# Side-chain swaps in a nanobody directed at a lytic cellulose monooxygenase

The target is a C4-dehydrogenating lytic cellulose monooxygenase from the leotiomyceta fungi, possibly a single domain of it, and the binder is a nanobody (VHH).

Target sequence: MKVLATLLASVGLVAAHGYVDNATIGGQYYQFYQPYMDPYMGNNKPQRISRSIPGNGPVENVDSIDVQCNAGSVPAPLHAPAAAGSTVTLHWTLWPDSHMGPVITYMARCPDSGCQNWSPGTSAVWFKIKEGGREGTSNNWAATPLMKSPATYQYTIPSCIRPGYYLVRHEIIALHAAWAYPGAQFYPGCHQLQVTGGGSANPSNLVSFPGAYKSTDPGVTYDAYRAQPYTIPGPAVFTC

Starting binder: EVQLVESGGGLVQAGGSLRLSCVASGIILSRIYTAWYRQPPGNERDWVATIDRGSTFYADSVKGRFTVSRDNAKNTLYLQMNSLEPEDTATYYCWDNEHQIWGQGTLVTVSS

In silico complex, binder last:
């Protein structure tokens, strides 16, 4: 992490990027992993519910494992308790107004022993729980509200899923350079929940990361500077 | 446009002190997380000190010698650097986490 030479290059050459820096879950505040502080704290590193990320830069290769939870991501030690059917509020660092695109949220069931020693690899385990894209052909995108403080985004945990441990994958796809592939910029992050209550549903239509997105998808190779409809990549939203 | 402007760098003898300032313009400095980093000549940028809400954190190499503080009324982040060593020679940058921006840097040179 101290080798964040990529951090130096990222800051010097690109518009501001971002990540989820905190959340309110079950009425409790959780500071997420801080890529510019946590790696330097040694034995004093805070225990997090969110998986590590290398910085504020994008993932650009849809076929890389990095598209799942960001580059070099490792499991976090903790989980946030949250009731099925409850709302999670995520706070992004202020999103650049040049980086229009969709916001998409997935969940995956971790082992019954928890998420803290588990990663899904290339298994098809992910179901989509919320998506937002382009409003018609307008310049209003799901990412647009995140461009002003407070940069908050909410998702609701499906009320019908089995209680247990879940990994949440939440991302913005920035489309400001996406008219050709490579070009789309993926900003994924993952955090860990202990879902309480709920029901007995086992979501179907599961996808993998990498796998769910293709370079040729109309939601991945897309000219955002044309007034045209946007097809959000990945599967349909799971509903109870 | 958001700007962070560092000042207070210069040449100092080992054992000396400097106080760096980082003044924000065009925005209010983050009340949550702001930090100092440094880049020694020919090397990677390293974390130095953070103020995160009301708490301060320091890299082991500077702990006890450097103090970070923030003056909200002046929209300014400070780094008080005491007992300077030649290894502290670097360009010092401030960082605002909310806006994801760096300052332009101020050079500190500690003569042996």
């Amino acid at each position: 992490m101290k080798v964040l030479a990529t951090l130096l290059a990222s800051v010097g050459l690109v518009a501001a990027h971002g990540y989820v820096d905190n959340a309110t879950i079950g009425g409790q505040y959780y500071q997420f992993y801080q890529p510019y502080m946590d790696p330097y704290m040694g034995n004093n590193k805070p225990q997090r519910i969110s998986r590590s990320i290398p910085g504020n830069g994008p993932v650009e290769n849809v076929d890389s494992i990095d598209v799942q939870c960001n580059a070099g991501s490792v499991p976090a030690p903790l989980h946030a308790p949250a009731a099925a059917g409850s709302t999670v509020t995520l706070h992004w660092t202020l999103w650049p107004d040049s980086h229009m695109g969709p916001v998409i949220t997935y969940m995956a069931r971790c082992p019954d022993s928890g998420c803290q020693n588990w990663s899904p690899g290339t298994s098809a385990v992910w179901f989509k729980i919320k998506e937002g894209g382009r409003e018609g052909t307008s310049n209003n995108w799901a990412a647009t509200p995140l461009m002003k403080s407070p940069a908050t985004y909410q998702y609701t945990i499906p009320s019908c899923i089995r209680p247990g441990y879940y990994l949440v994958r939440h991302e913005i796809i920035a489309l400001h350079a996406a008219w050709a592939y490579p070009g789309a910029q993926f900003y994924p992050g993952c955090h860990q929940l202990q879902v309480t209550g709920g029901g007995s549903a086992n979501p179907s239509n599961l996808v993998s990361f990498p796998g769910a997105y293709k370079s040729t998808d109309p939601g991945v190779t897309y000219d955002a500077y044309r007034a045209q409809p946007y097809t959000i990549p990945g599967p349909a939203v799971f509903t109870c | 446009e958001v700007q962070l402007v560092e000042s207070g760098g210069g040449l100092v003898q080992a054992g000396g002190s400097l106080r760096l300032s980082c003044v924000a313009s065009g925005i209010i400095l983050s009340r949550i997380y702001t930090a100092w980093y440094r880049q020694p000549p020919g090397n990677e940028r390293d974390w130095v000190a953070t103020i995160d809400r009301g708490s301060t954190f320091y890299a082991d190499s500077v702990k006890g010698r450097f103090t970070v503080s923030r003056d909200n009324a002046k929209n300014t982040l400070y780094l008080q650097m005491n007992s300077l060593e030649p290894e502290d020679t670097a360009t010092y940058y401030c960082w605002d986490n909310e806006h994801q921006i760096w300052g332009q840097g101020t050079l500190v040179t500690v003569s042996s």

The site combines a largely hydrophobic patch (target Tyr36, Met37, Tyr40 and Met41), a strand bearing target Tyr29 and Gln31, and loops around target Tyr19, Asn56, Leu94 and Ser149 that receive CDR3. Numbering runs sequentially along each chain and follows no antibody scheme. All structures and outcomes are computed, and none is confirmed by experiment. Each candidate is built from and compared with the reference, the best design so far.

1. Should p.Ile28Thr, p.Glu98His and p.His99Tyr be adopted, the target is predicted to be held more tightly. Binder His98 keeps glutamate's hydrogen bonds to target Ser149 and the Leu94 backbone, adds one to the Trp92 backbone, and rests against Leu94. Binder Tyr99 covers that leucine, which histidine only grazed, and also bonds to target Ser149. Binder position 28 makes no lasting contact. Better burial of the leucine plausibly outweighs packing lost at target Tyr19 and Tyr36, though no swap is isolated. This candidate becomes the reference.

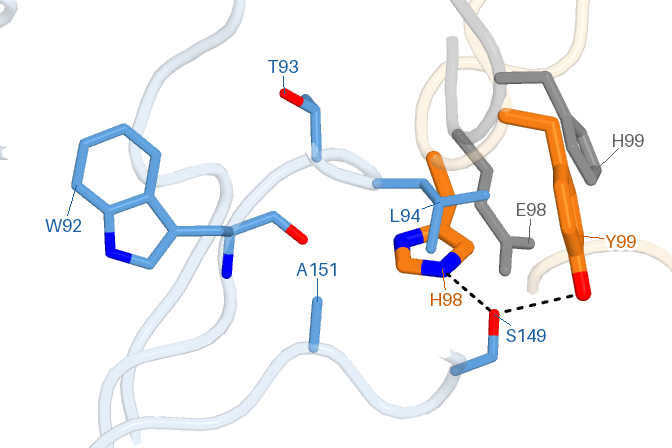
Swaps p.Glu98His and p.His99Tyr beside target Trp92, Leu94 and Ser149, with old side chains gray, new ones orange and target residues blue. These views use one predicted model apiece and draw its polar contacts as dashes; the text counts only contacts that most of the models share.

2. The binder is altered by p.Thr50Pro and p.Phe57Tyr. Its predicted grip is thereby loosened. Binder Pro50 touches target Met37 as threonine did, but Tyr57 loses phenylalanine's packing against target Met37, Met41 and Pro46. Proline may distort CDR2 and displace the ring, so the tyrosine need not be responsible. The reference stands.

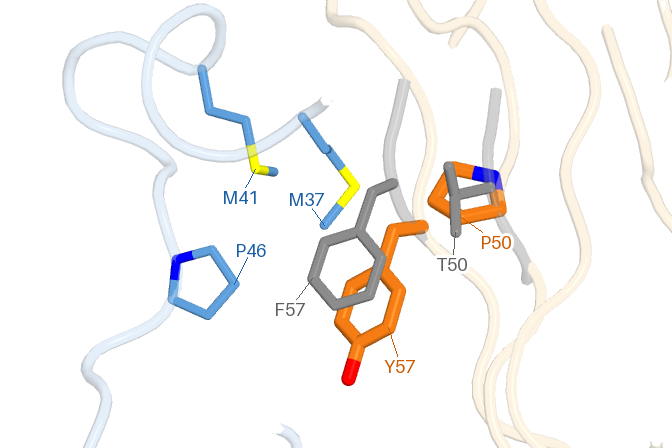
Swaps p.Thr50Pro and p.Phe57Tyr beside target Met37, Met41 and Pro46.

3. The sequence containing p.Arg31Glu and p.Ser55Thr is predicted to bind more tightly. Neither position engages the target steadily, before or after. A salt bridge appears between binder Glu44 and target Lys2, but local contacts do not explain the gain. Both swaps enter the reference.

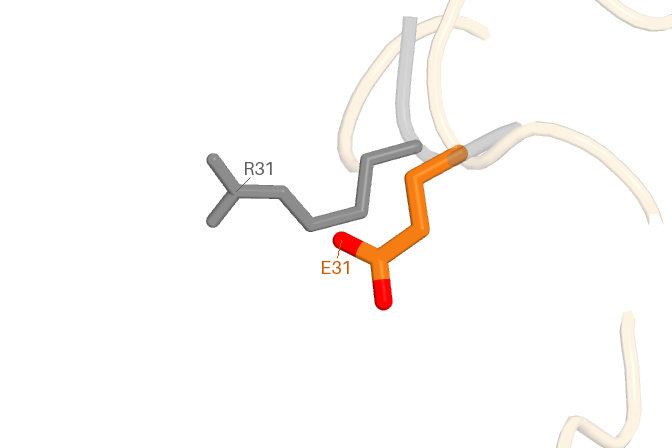
Swap p.Arg31Glu, with no target residue near enough to draw.

4. Should p.Asp52Asn and p.Asn97Ile be adopted, the expected hold is far weaker, and the binder cannot be placed reliably. In the reference, Asp52 hydrogen-bonds to target Tyr29 and Gln31, and Asn97 to target Tyr19 and Asp21. Isoleucine's side chain cannot form such bonds, and losing the aspartate's charge may add to the cost. Neither swap is kept.

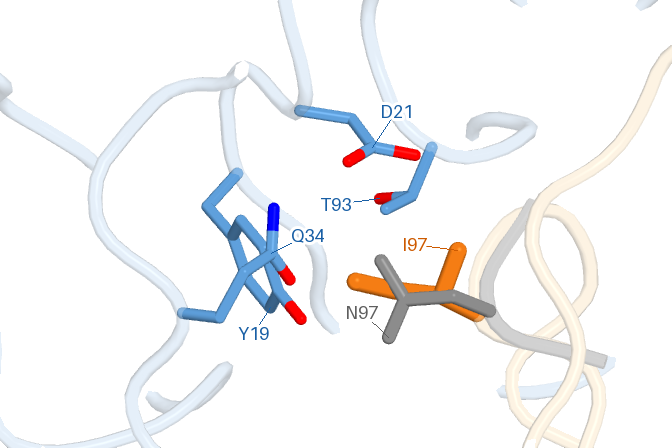
Swap p.Asn97Ile, overlaid on the reference pose, near target Tyr19, Asp21 and Gln34.

5. The binder is altered by p.Arg53Ile and p.His98Lys. Its modelled grip is greatly loosened, leaving no dependable complex. Binder Arg53 previously lay against target Tyr29, while His98 joined target Trp92, Leu94 and Ser149. A flexible lysine probably imitates the compact ring poorly, and isoleucine may fall short of the tyrosine. The reference is unchanged.

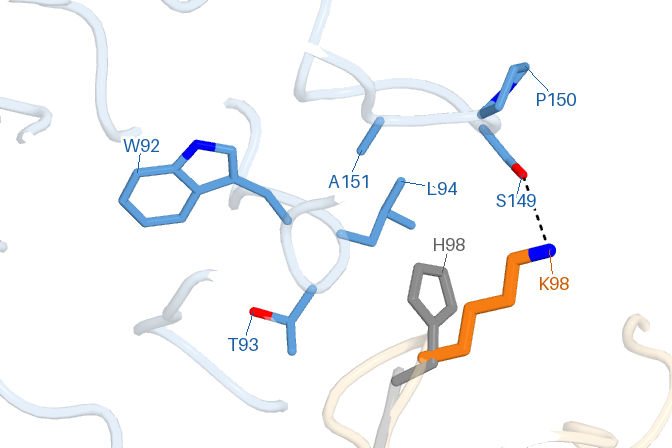
Swap p.His98Lys beside target Trp92, Leu94 and Ser149.

6. The sequence containing p.Phe57Asp, p.Asn97Ser and p.His98Glu is computed to bind far more loosely and is set aside. Its placement is too uncertain to read new contacts. A carboxylate seems ill suited to replace the ring on target Met37, Met41 and Pro46, and two hydrogen-bonding CDR3 residues change at the same time.

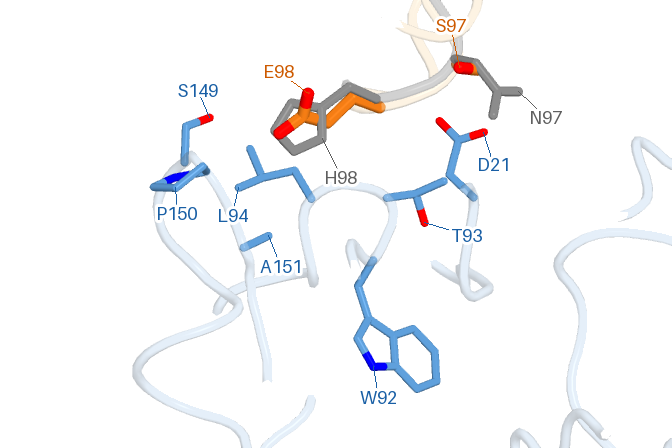
Swaps p.Asn97Ser and p.His98Glu, overlaid on the reference pose, near target Asp21, Trp92, Leu94 and Ser149.

7. Should p.Phe57Tyr and p.Asn97Phe be adopted, the target is predicted to be held far more weakly, with no trustworthy binding geometry. Binder position 57 remains aromatic, whereas position 97 trades the small amide bonded to target Tyr19 and Asp21 for a bulky nonpolar ring, which is the likelier cause. The reference stays.

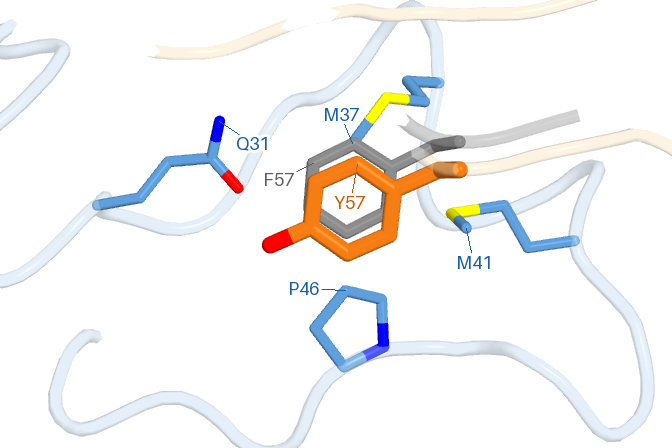
Swap p.Phe57Tyr beside target Gln31, Met37, Met41 and Pro46.

8. The binder is altered by p.Phe57Met and p.Asn97Gln. Its computed grip is sharply loosened, and no convincing arrangement emerges. Glutamine keeps the amide, but its extra methylene may overshoot target Tyr19 and Asp21. Methionine remains hydrophobic but offers the target's methionines no flat ring. Both swaps are dropped.

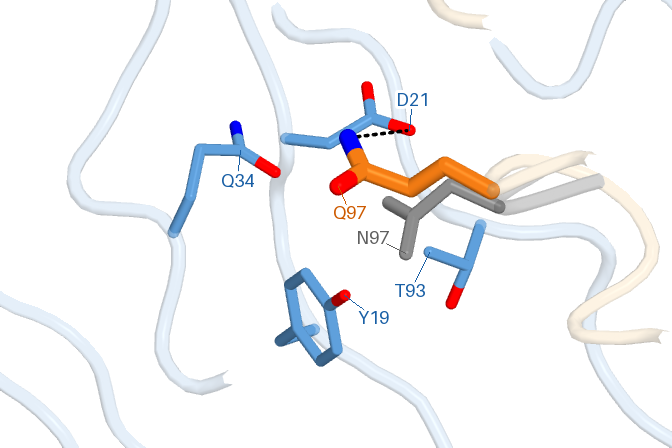
Swap p.Asn97Gln beside target Tyr19, Asp21 and Gln34.

9. The sequence containing p.Tyr33Leu and p.Phe57Tyr is predicted to bind more tightly and becomes the reference. Binder position 33 moves its packing from target Gln34 and Met37 to Gln31 and Gln34, while Tyr57 retains target Met37, Met41 and Pro46. Binder Gln100 gains a hydrogen bond to target Tyr19, and the salt bridge to target Lys2 disappears. Tyrosine can therefore fit at 57, suggesting either that its earlier companion swaps were harmful or that the smaller Leu33 helps accommodate it.

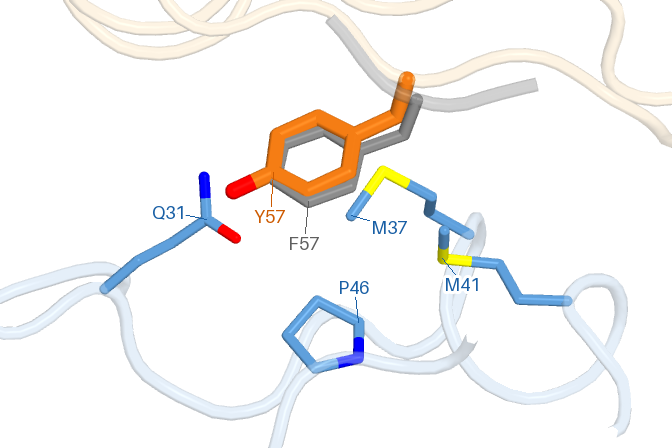
Swap p.Phe57Tyr among target Gln31, Met37, Met41 and Pro46.

10. Should p.Leu33Gln and p.Trp95Val be adopted, the expected hold is weaker. Binder Gln33 exchanges leucine's packing for a hydrogen bond to target Gln34, and Val95 loses tryptophan's marginal contact with target Tyr36. The binder shifts, gaining contacts with target Tyr36, Tyr40 and Asn56, but its Trp47 leaves target Met37 and its Asp52 leaves target Tyr29. The gains apparently fail to compensate, and the reference stands.

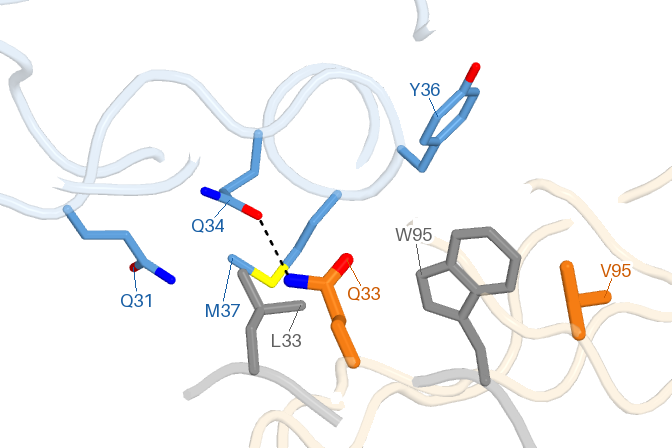
Swaps p.Leu33Gln and p.Trp95Val beside target Gln31, Gln34, Tyr36 and Met37.

11. The binder is altered by p.Tyr57Asp, p.Asn97Ser and p.His98Glu. Its predicted grip is much loosened, and its seating changes. Binder Asp57 retains only target Met41, and Ser97 only target Asp21, where asparagine also reached Tyr19 and Gln34. Binder Glu98 gains a bond to target His91 but gives up the Trp92 bond and Leu94 packing. Binder Tyr99 and Gln100 also lose hydrogen bonds, so the disturbance seems to spread along CDR3. Nothing is carried forward.

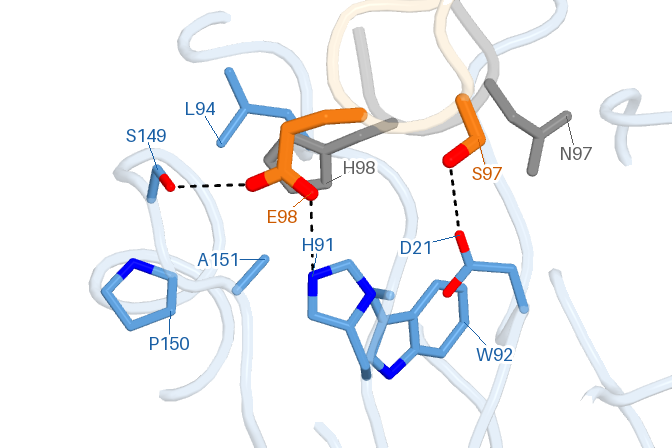
Swaps p.Asn97Ser and p.His98Glu beside target Asp21, His91, Leu94 and Ser149.

12. The sequence containing p.Thr50Asp and p.Gln100Phe is modelled to bind far more loosely, without a reliable orientation. Aspartate would put a charge where threonine touched target Met37. Phenylalanine cannot supply glutamine's hydrogen bonds to target Tyr19 and Asn56. Either could explain the loss, and neither is retained.

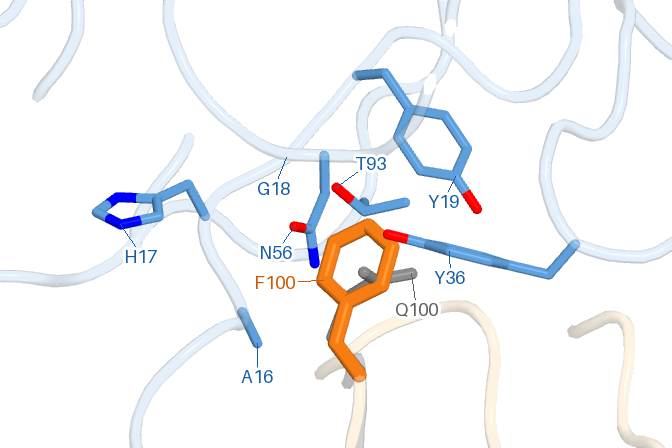
Swap p.Gln100Phe, overlaid on the reference pose, near target Tyr19, Asn56 and Thr93.

13. Should p.Leu33Gly, p.Tyr57Ile and p.Tyr99Glu be adopted, the predicted hold is far weaker, and the new contacts cannot be determined. The swaps remove the side chain lying on target Gln31 and Gln34, together with the rings covering the target's methionine patch and Leu94. Packing probably suffers across the site. The reference remains.

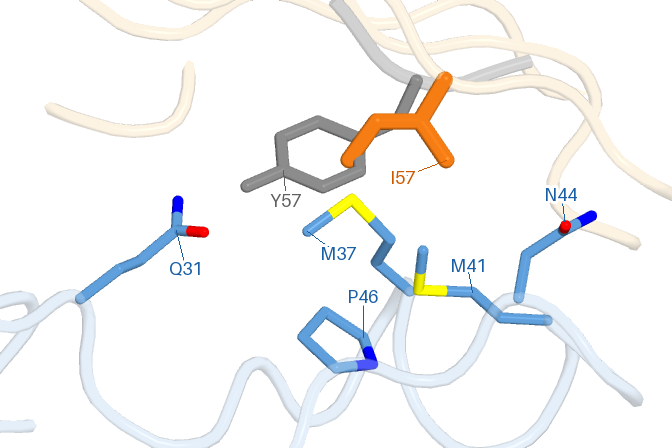
Swap p.Tyr57Ile beside target Met37, Met41, Asn44 and Pro46.

14. The binder is altered by p.Thr50Val, p.Asn97Asp and p.His98Pro. Its expected grip is severely loosened, and no credible complex results. Valine resembles threonine in size beside target Met37, but binder Asp97 may repel target Asp21. Proline lacks both the imidazole and a backbone NH, which could disrupt main-chain pairing with target Leu94. The candidate is discarded.

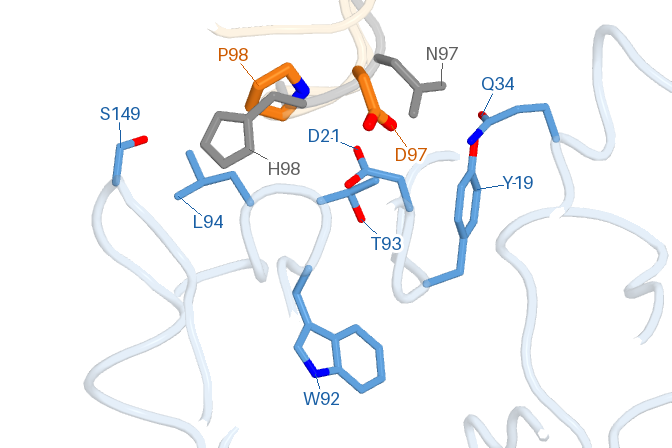
Swaps p.Asn97Asp and p.His98Pro, overlaid on the reference pose, near target Tyr19, Asp21, Trp92 and Leu94.

15. The sequence containing p.Tyr57Leu and p.His98Thr is computed to bind far more loosely. Binder Leu57 keeps the target's methionines but misses its Pro46. Of histidine's contacts, Thr98 preserves only backbone pairing with target Leu94, and binder Tyr99 releases target Ser149. New packing of binder Tyr37 against target Tyr36 appears a poor substitute. The reference is kept.

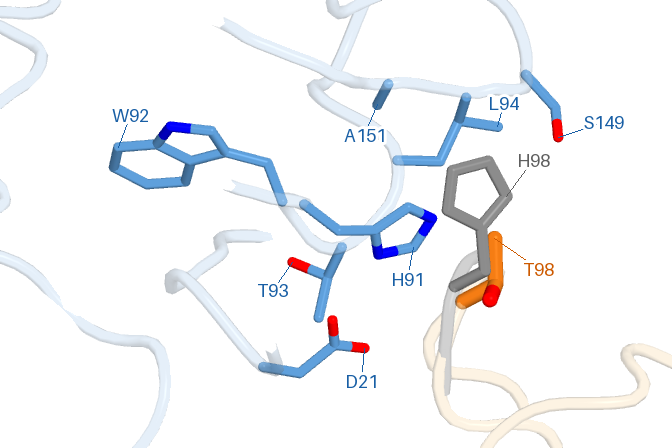
Swap p.His98Thr beside target Trp92, Leu94 and Ser149.

16. Should p.Leu33Phe and p.His98Arg be adopted, the target is predicted to be held far more weakly. Binder Phe33 trades target Gln31 for Met37. Binder Arg98 still bonds to target Ser149 and the Leu94 backbone, but loses the Trp92 bond and Leu94 packing. The binder moves, perhaps to accommodate the larger side chains, and neither swap is kept.

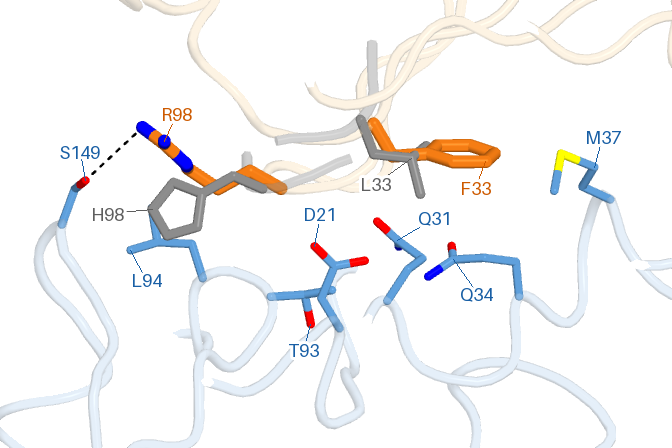
Swaps p.Leu33Phe and p.His98Arg beside target Gln31, Gln34, Met37, Leu94 and Ser149.

The best design overall is candidate 9, which carries p.Ile28Thr, p.Arg31Glu, p.Tyr33Leu, p.Ser55Thr, p.Phe57Tyr, p.Glu98His and p.His99Tyr. It is predicted to bind far better than the starting binder, and its interface is modelled with confidence.

Final binder: EVQLVESGGGLVQAGGSLRLSCVASGITLSEILTAWYRQPPGNERDWVATIDRGTTYYADSVKGRFTVSRDNAKNTLYLQMNSLEPEDTATYYCWDNHYQIWGQGTLVTVSS

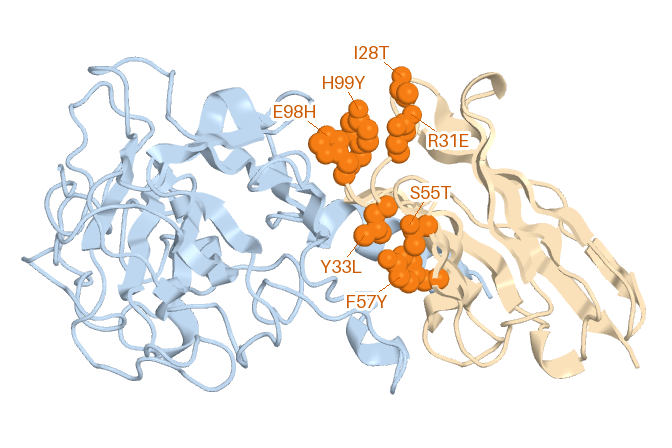
The final complex, with the target pale blue, the binder pale orange and side chains that differ from the start as orange spheres.

The predictions favor a CDR3 of closely fitted polar groups and rings. Binder Asn97 bonds to target Tyr19, Asp21 and Gln34, and binder Gln100 to target Tyr19 and Asn56. Between them, His98 and Tyr99 cover target Leu94 and bond to Ser149, with the histidine also reaching the target's Trp92 backbone. On the target's methionine patch, the predictions favor an aromatic residue at binder position 57, supported by Trp47 and Thr50. Around target Tyr29, Gln31 and Gln34, they favor packing from binder Leu33 and Arg53 and hydrogen bonds from Asp52.

Because every swap is tested alongside others, individual costs remain inferences. On that basis, the predictions argue against replacing binder Asn97 or His98, placing carboxylates against the target's methionines, introducing proline at contact positions, and exchanging hydrogen-bonding amides for nonpolar bulk.